The target is a TonB-like protein from Rhodospirillaceae, possibly just one domain of it. The site is a largely hydrophobic surface formed by a helix, a neighbouring strand and the C-terminal tail, and the binder is a 124-residue nanobody.

Target: MDTNQQGTVLVRALVGTDGRPRDVRIWETSGFRLLDTAAEAAVRGWTFEPAYWNGRHTEAWVQVPVHFVLR

Starting nanobody: QVQLQESGGGLVQAGDSLRLSCAASGRISSTLVMGWFRQAPGKEREFVAGILPAVGATHYADFVKGRFTISRDNVKNTVYLQMNSLKPEDTAVYYCAAMTPLFGDSGLEEAGYWGQGTQVTVSS

Modelled complex:
């Protein structure tokens, strides 16, 4: 008796010049607040590759799809 | 990677309370989502309640709001489901479940885990 449960959260993060997120927003909800909260927390803990423009690091938004699967 | 052990089920009368426990062991991350599902005979498994133990955020299915409370003890890596005002309709096997977030399409990591279940029977 196998039940697949899943949800996807689209998270957008404003990545600073040091690679750390300065702002994190839910762009598309999974439909479940708990999964959205977990996805946001996970992305806030990441270090990203900073963007480059004119030979220097710049701030930029990135979109991170976060998946939850329960088989 | 994560093992779940449920306990606390049993046979009770309508109106009674029970507390279920789910102890987690193994590789536990701060982004682990835990929760309870239930399955009555001949029915599909359905969500009951969930928690993000590191933060304490919770979510409940509409049918149990106000009667059940999910909580955590992070020292014991244990999540609880306090079930009050039980009804015969709550009779089911209750499963603990855990999930970690997945990023990208690697497909190499298992991110969801089930316990073996504990029976709750509510007589009228």
């Amino acid at each position: 008796m196998d039940t697949n449960q899943q949800g996807t959260v689209l998270v957008r993060a404003l990545v600073g010049t040091d690679g750390r997120p300065r702002d994190v927003r839910i762009w598309e909800t999974s439909g479940f607040r708990l999964l959205d909260t977990a996805a946001e927390a996970a992305v806030r803990g990441w270090t990203f590759e900073p963007a480059y423009w004119n030979g220097r690091h710049t701030e930029a938004w990135v979109q991170v799809p976060v998946h939850f699967v329960l088989r | 990677q994560v093992q779940l052990q449920e306990s606390g089920g049993g046979l009770v009368q309508a109106g009674d309370s029970l507390r279920l426990s789910c102890a987690a062991s193994g590789r536990i991350s701060s982004t682990l989502v835990m929760g309870w599902f239930r399955q009555a005979p001949g029915k599909e498994r359905e969500f009951v309640a969930g928690i993000l133990p590191a933060v304490g955020a919770t979510h409940y299915a509409d049918f149990v709001k106000g009667r059940f409370t999910i909580s955590r003890d992070n020292v014991k890596n244990t999540v609880y489901l306090q079930m009050n005002s039980l009804k015969p309709e709550d009779t089911a096997v209750y499963y603990c479940a855990a999930m970690t977030p997945l990023f990208g399409d690697s497909g190499l990591e298992e991110a969801g885990y089930w316990g073996q279940g504990t029976q709750v029977t509510v007589s009228s």

All the structures and outcomes here are predicted by a model, and none has been checked by experiment. Numbering is sequential along each chain, not an antibody scheme.

At the start, the nanobody's T31 and V33 (CDR1) and L52 (CDR2) lie against the target helix, between L34 and A42. CDR3 follows the target strand and tail, while framework residues F37 and W114 meet the target's L70. Every substitution is in the nanobody, and each mutant is compared with the running best, initially the starting design.

G50P is predicted to diminish binding. G50, in CDR2, only grazes the target's L34, and with proline the model cannot place the nanobody reliably. Since so little contact is at stake, the cause may be that proline's ring distorts the backbone supporting CDR2.

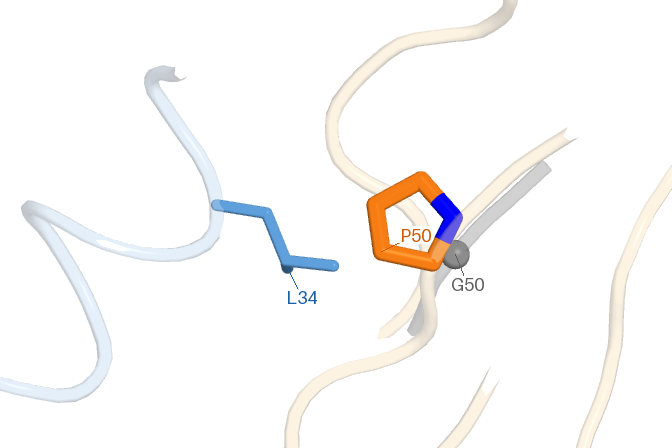
G50P beside target L34, overlaid on the earlier pose, with the old side chain in gray, the new one in orange and target residues in blue. Here and below, any dashes link polar atoms that lie close in one sampled model; a bond that most other predictions lack is treated as absent in the text.

L102P comes out behind in the prediction. L102, in CDR3, rests against the target's H67 and V69 and forms a backbone-to-backbone hydrogen bond with H67. The mutant has no dependable pose. Proline lacks an amide hydrogen and restricts the backbone, either of which could upset pairing with the target strand.

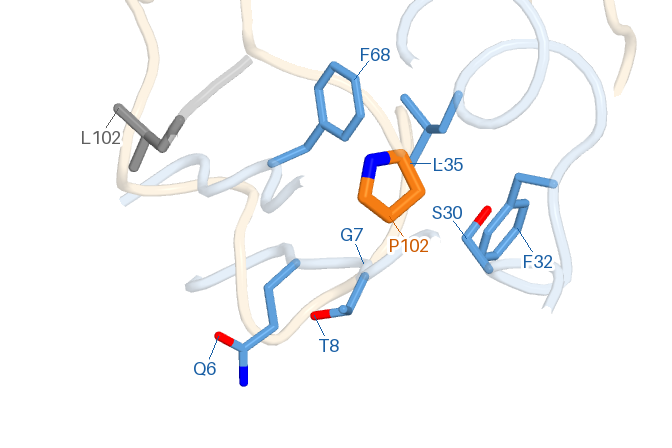
L102P overlaid on the earlier pose, with target residues including F32, L35 and F68.

With M99F+T100L, the modelled interface deteriorates. In CDR3, M99 lies across the target's F68, V69 and L70, while T100 just brushes H67 and F68. No clear binding geometry emerges for the mutant. A rigid ring may fit less well than flexible methionine, but the leucine could equally be responsible.

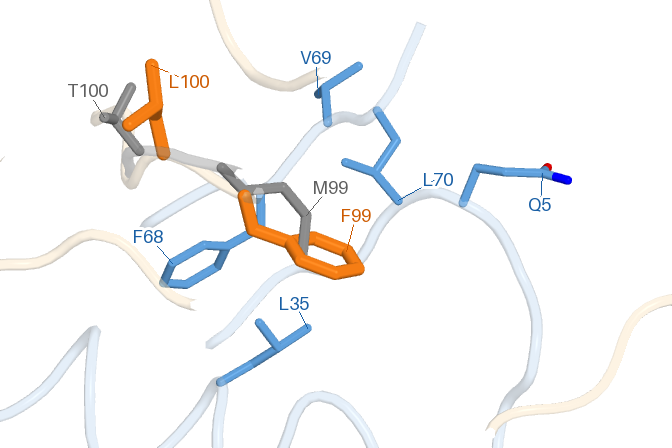
M99F+T100L with target Q5, L35, F68, V69 and L70.

L52W+G112A is expected to be a weaker binder. L52 sits on T37 and A38 of the target helix, and G112, in CDR3, lightly touches V69 and L70. Both substitutions add bulk, and the mutant's placement is uncertain, so crowding at either position is plausible.

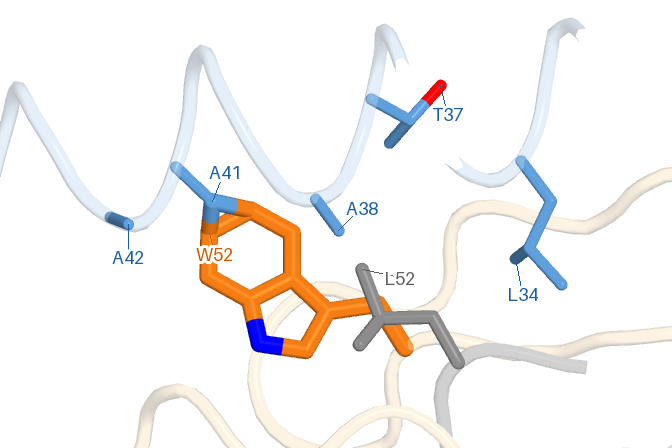
L52W with target L34, T37, A38, A41 and A42.

A97L+L102T is expected to hurt, and yields no trustworthy pose. A97, at the base of CDR3, already reaches the target's L70, so leucine may not have room. Threonine at 102 can still form backbone hydrogen bonds, but offers H67 and V69 a smaller, more polar side chain. The two effects cannot be separated.

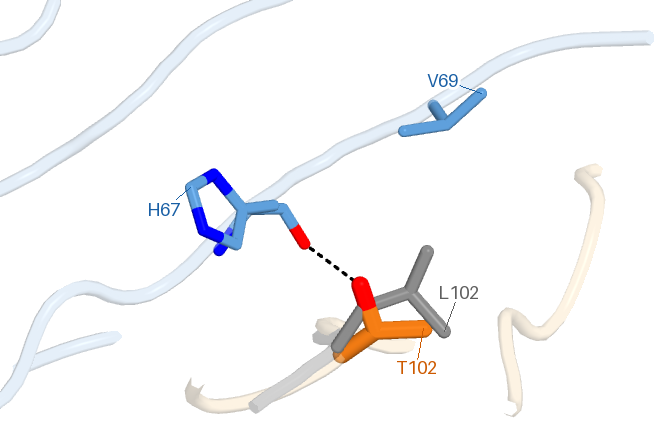
L102T with target H67 and V69.

For P101S+F103I, the prediction is weaker binding. P101 sits against the target's F68, and F103 contacts A42, W46 and V66, where helix and strand come together. The model no longer settles on a pose. Serine gives up proline's rigidity and nonpolar surface, while isoleucine replaces a flat ring with a branched chain, and either might matter.

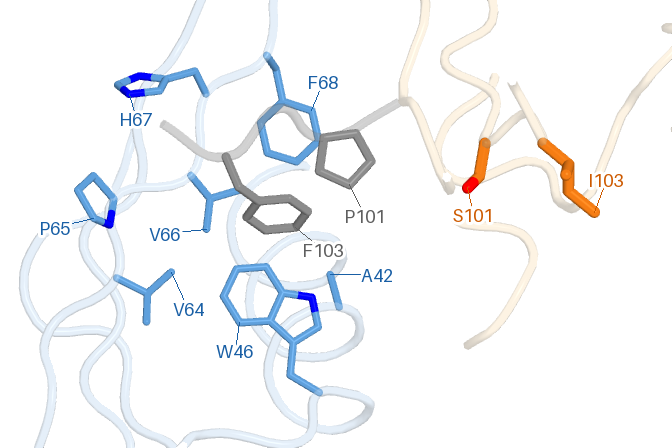
P101S+F103I overlaid on the earlier pose, with target residues including A42, W46, V66 and F68.

P101F+D105L also falls behind in the prediction, with no reliable complex. D105, in CDR3, has no consistent target contact to lose. That points tentatively to the removal of P101 from the target's F68, although D105L could affect the loop's shape.

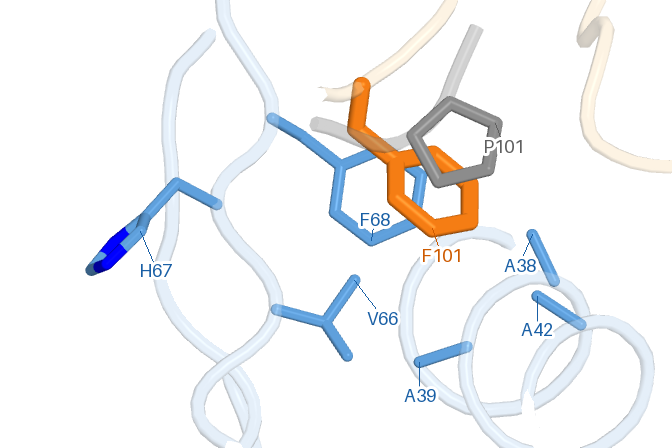
P101F with target A38, A39, A42, V66, H67 and F68.

M99T is predicted to diminish binding. Methionine's contacts with the target's F68, V69 and L70 give way to an uncertain pose. As a lone substitution, this shows that position 99 matters to the model. Threonine is probably too short and polar to cover that hydrophobic stretch.

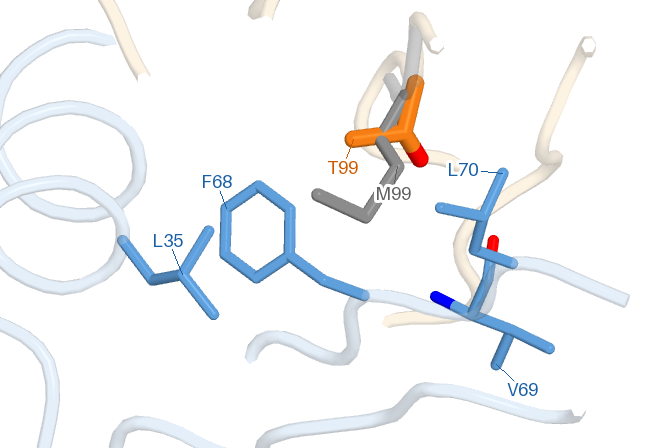
M99T overlaid on the earlier pose, with target L35, F68, V69 and L70.

I51M+D105Y leaves predicted binding about the same. At CDR2 position 51, methionine skims the target's L34 just as isoleucine does, and tyrosine at 105 finds no steady partner either. Neither position seems to contribute much, which adds to the suspicion that P101F caused the earlier decline. The starting design remains the running best.

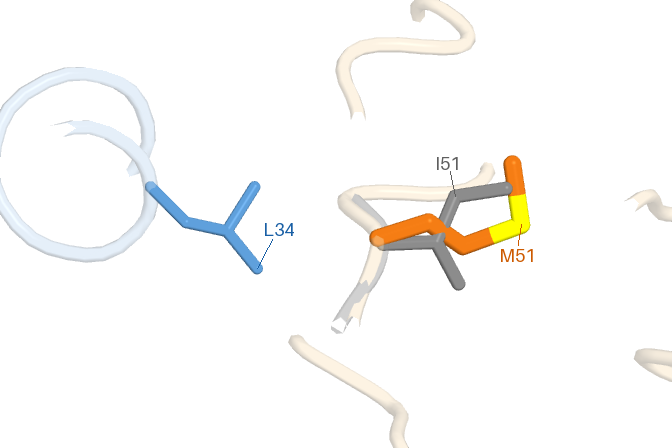
I51M next to target L34.

With L102I+F103P, the modelled interface improves. I102 keeps the backbone hydrogen bond and side-chain contact with the target's H67 but loses V69. P103 keeps W46 while giving up A42 and V66. These contacts alone don't explain the gain. One possibility is that a beta-branched residue followed by proline stiffens CDR3 in a shape that suits the target strand. Neither substitution can be credited alone, and both are carried forward as the new running best.

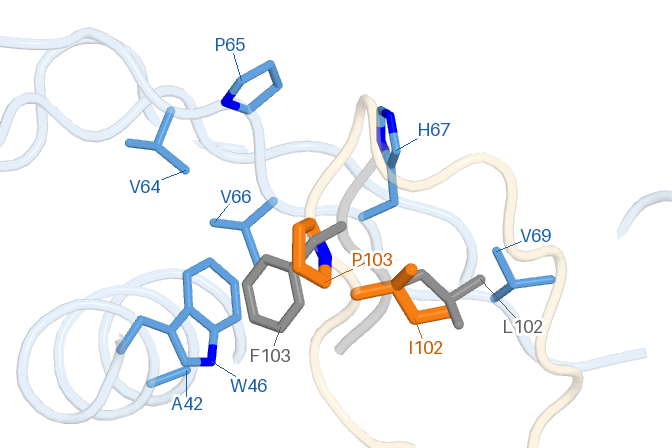
L102I+F103P with target residues including A42, W46, V66, H67 and V69.

H59N+G104S is expected to hurt. In the running best, H59 (CDR2) leans on the target's L34, and G104 (CDR3) forms a backbone hydrogen bond with P65. The mutant cannot be positioned with confidence. Asparagine offers less packing surface than histidine, and serine may not tolerate a backbone shape open to glycine, so either could be the cause.

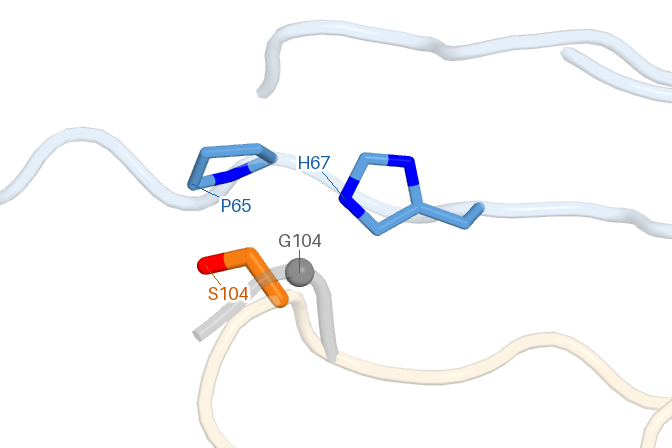
G104S with target P65 and H67.

T31Y makes no real difference to predicted binding and is not kept. Threonine touches the target's A41 and A42 in the running best, and tyrosine touches the same residues. There appears to be room for a ring at this end of the helix, but nothing extra for it to grip.

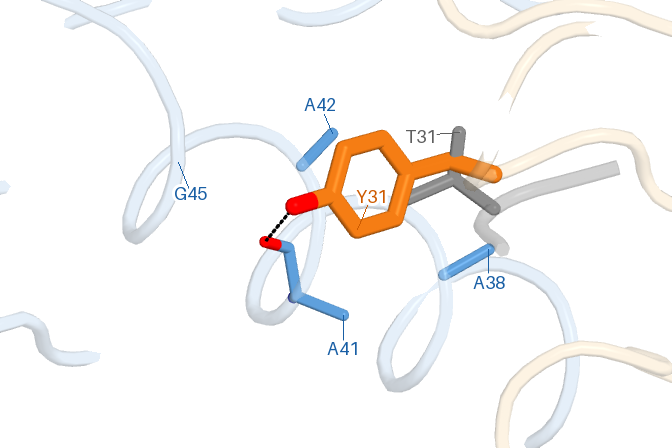
T31Y with target A38, A41, A42 and G45.

G50E+I102K is expected to be a much weaker binder, and has no credible pose. Glutamate puts a charge near the target's hydrophobic L34, where glycine barely made contact. Lysine replaces the isoleucine that packs against and hydrogen-bonds to H67. Burying a charge is costly without an opposite charge nearby, which could apply at either position.

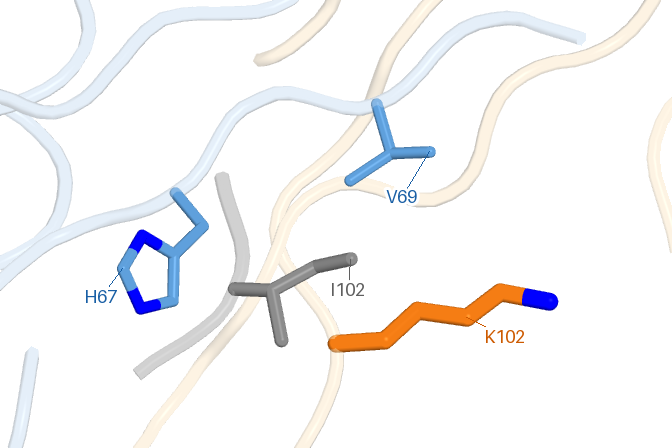
I102K overlaid on the earlier pose, with target H67 and V69.

P101L comes out far behind in the prediction. In the running best, P101 nestles against the target's A42 and F68, whereas the leucine mutant finds no convincing fit. Leucine is also nonpolar, so hydrophobicity alone seems insufficient. Proline's compact ring and fixed backbone are the likelier assets, consistent with the serine and phenylalanine mutants.

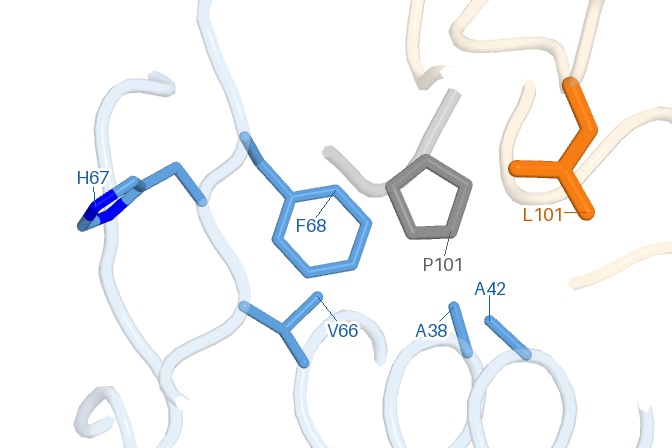
P101L overlaid on the earlier pose, with target A38, A42, V66, H67 and F68.

A57I is predicted to boost binding greatly. Alanine at this CDR2 position hardly reaches the target's L34, while isoleucine packs against R33, L34 and T37. Elsewhere, the nanobody's V33 gains contact with the target's F68, and H59 loses contact with L34. The larger nonpolar side chain probably covers an underused part of the helix and seats the nanobody a little differently. A57I joins the running best.

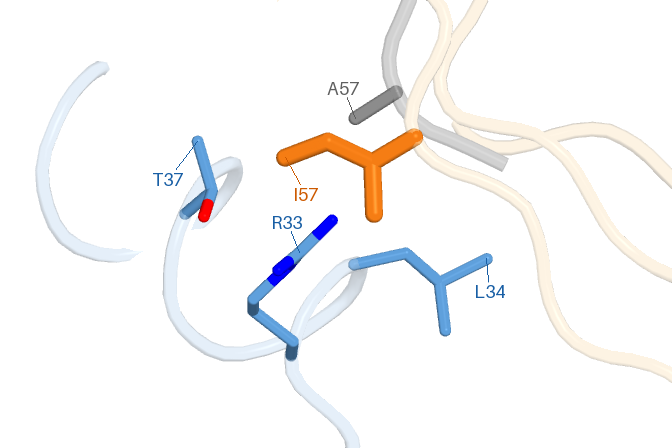
A57I with target R33, L34 and T37.

With T31K, the modelled interface deteriorates sharply. Lysine still touches the target's A41 and A42, and the nanobody's H59 regains L34, so the contacts don't account for the drop. Because tyrosine is tolerated here, charge beside the nonpolar alanines is a likelier explanation than size.

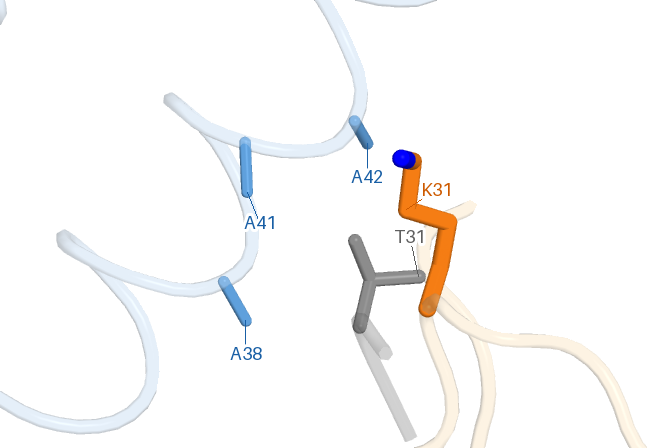
T31K with target A38, A41 and A42.

The best design overall is therefore A57I+L102I+F103P. It comes out far ahead of the start in the prediction, although confidence in its modelled interface is only moderate.

Final nanobody: QVQLQESGGGLVQAGDSLRLSCAASGRISSTLVMGWFRQAPGKEREFVAGILPAVGITHYADFVKGRFTISRDNVKNTVYLQMNSLKPEDTAVYYCAAMTPIPGDSGLEEAGYWGQGTQVTVSS

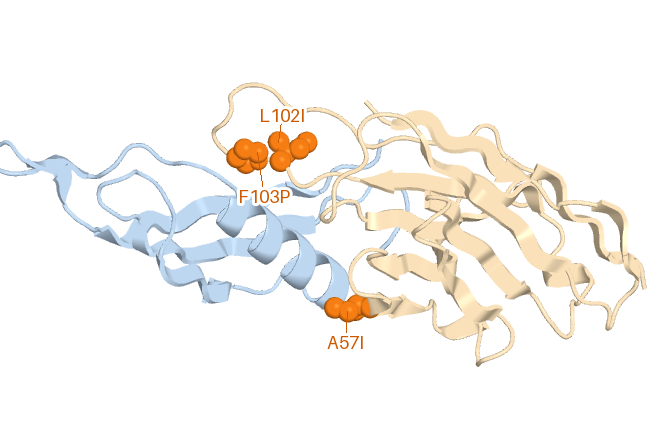
The final complex, with the target in pale blue, the nanobody in pale orange and the side chains that differ from the start as orange spheres.

For this target, the predictions favor nonpolar coverage of the helix, with a firmly shaped CDR3 along the strand. On the helix side, the clearest gain comes from a medium-sized hydrophobic residue, I57, against the target's R33, L34 and T37. The nanobody's L52 covers T37 and A38, V33 reaches L34, L35 and F68, and an uncharged residue at 31 suits A41 and A42.

In CDR3, the predictions favor long, flexible M99 across the target's F68 to L70, and proline at 101 against A38, A42 and F68. They also favor I102 and P103 as a pair, with the proline on the target's W46, and the final model has backbone hydrogen bonds from I102 to H67 and from G104 to P65. At the tail, the nanobody's F37, A97 and W114 surround L70 and E109 forms a salt bridge with R71, though none of these is tested alone.

The substitutions to avoid, on these predictions, are proline at 50 or 102, threonine at 99, lysine at 31 and replacements for P101. With less certainty, because they appear only in pairs, the same goes for charges at 50 or 102 and extra bulk at 52, 97, 104 or 112.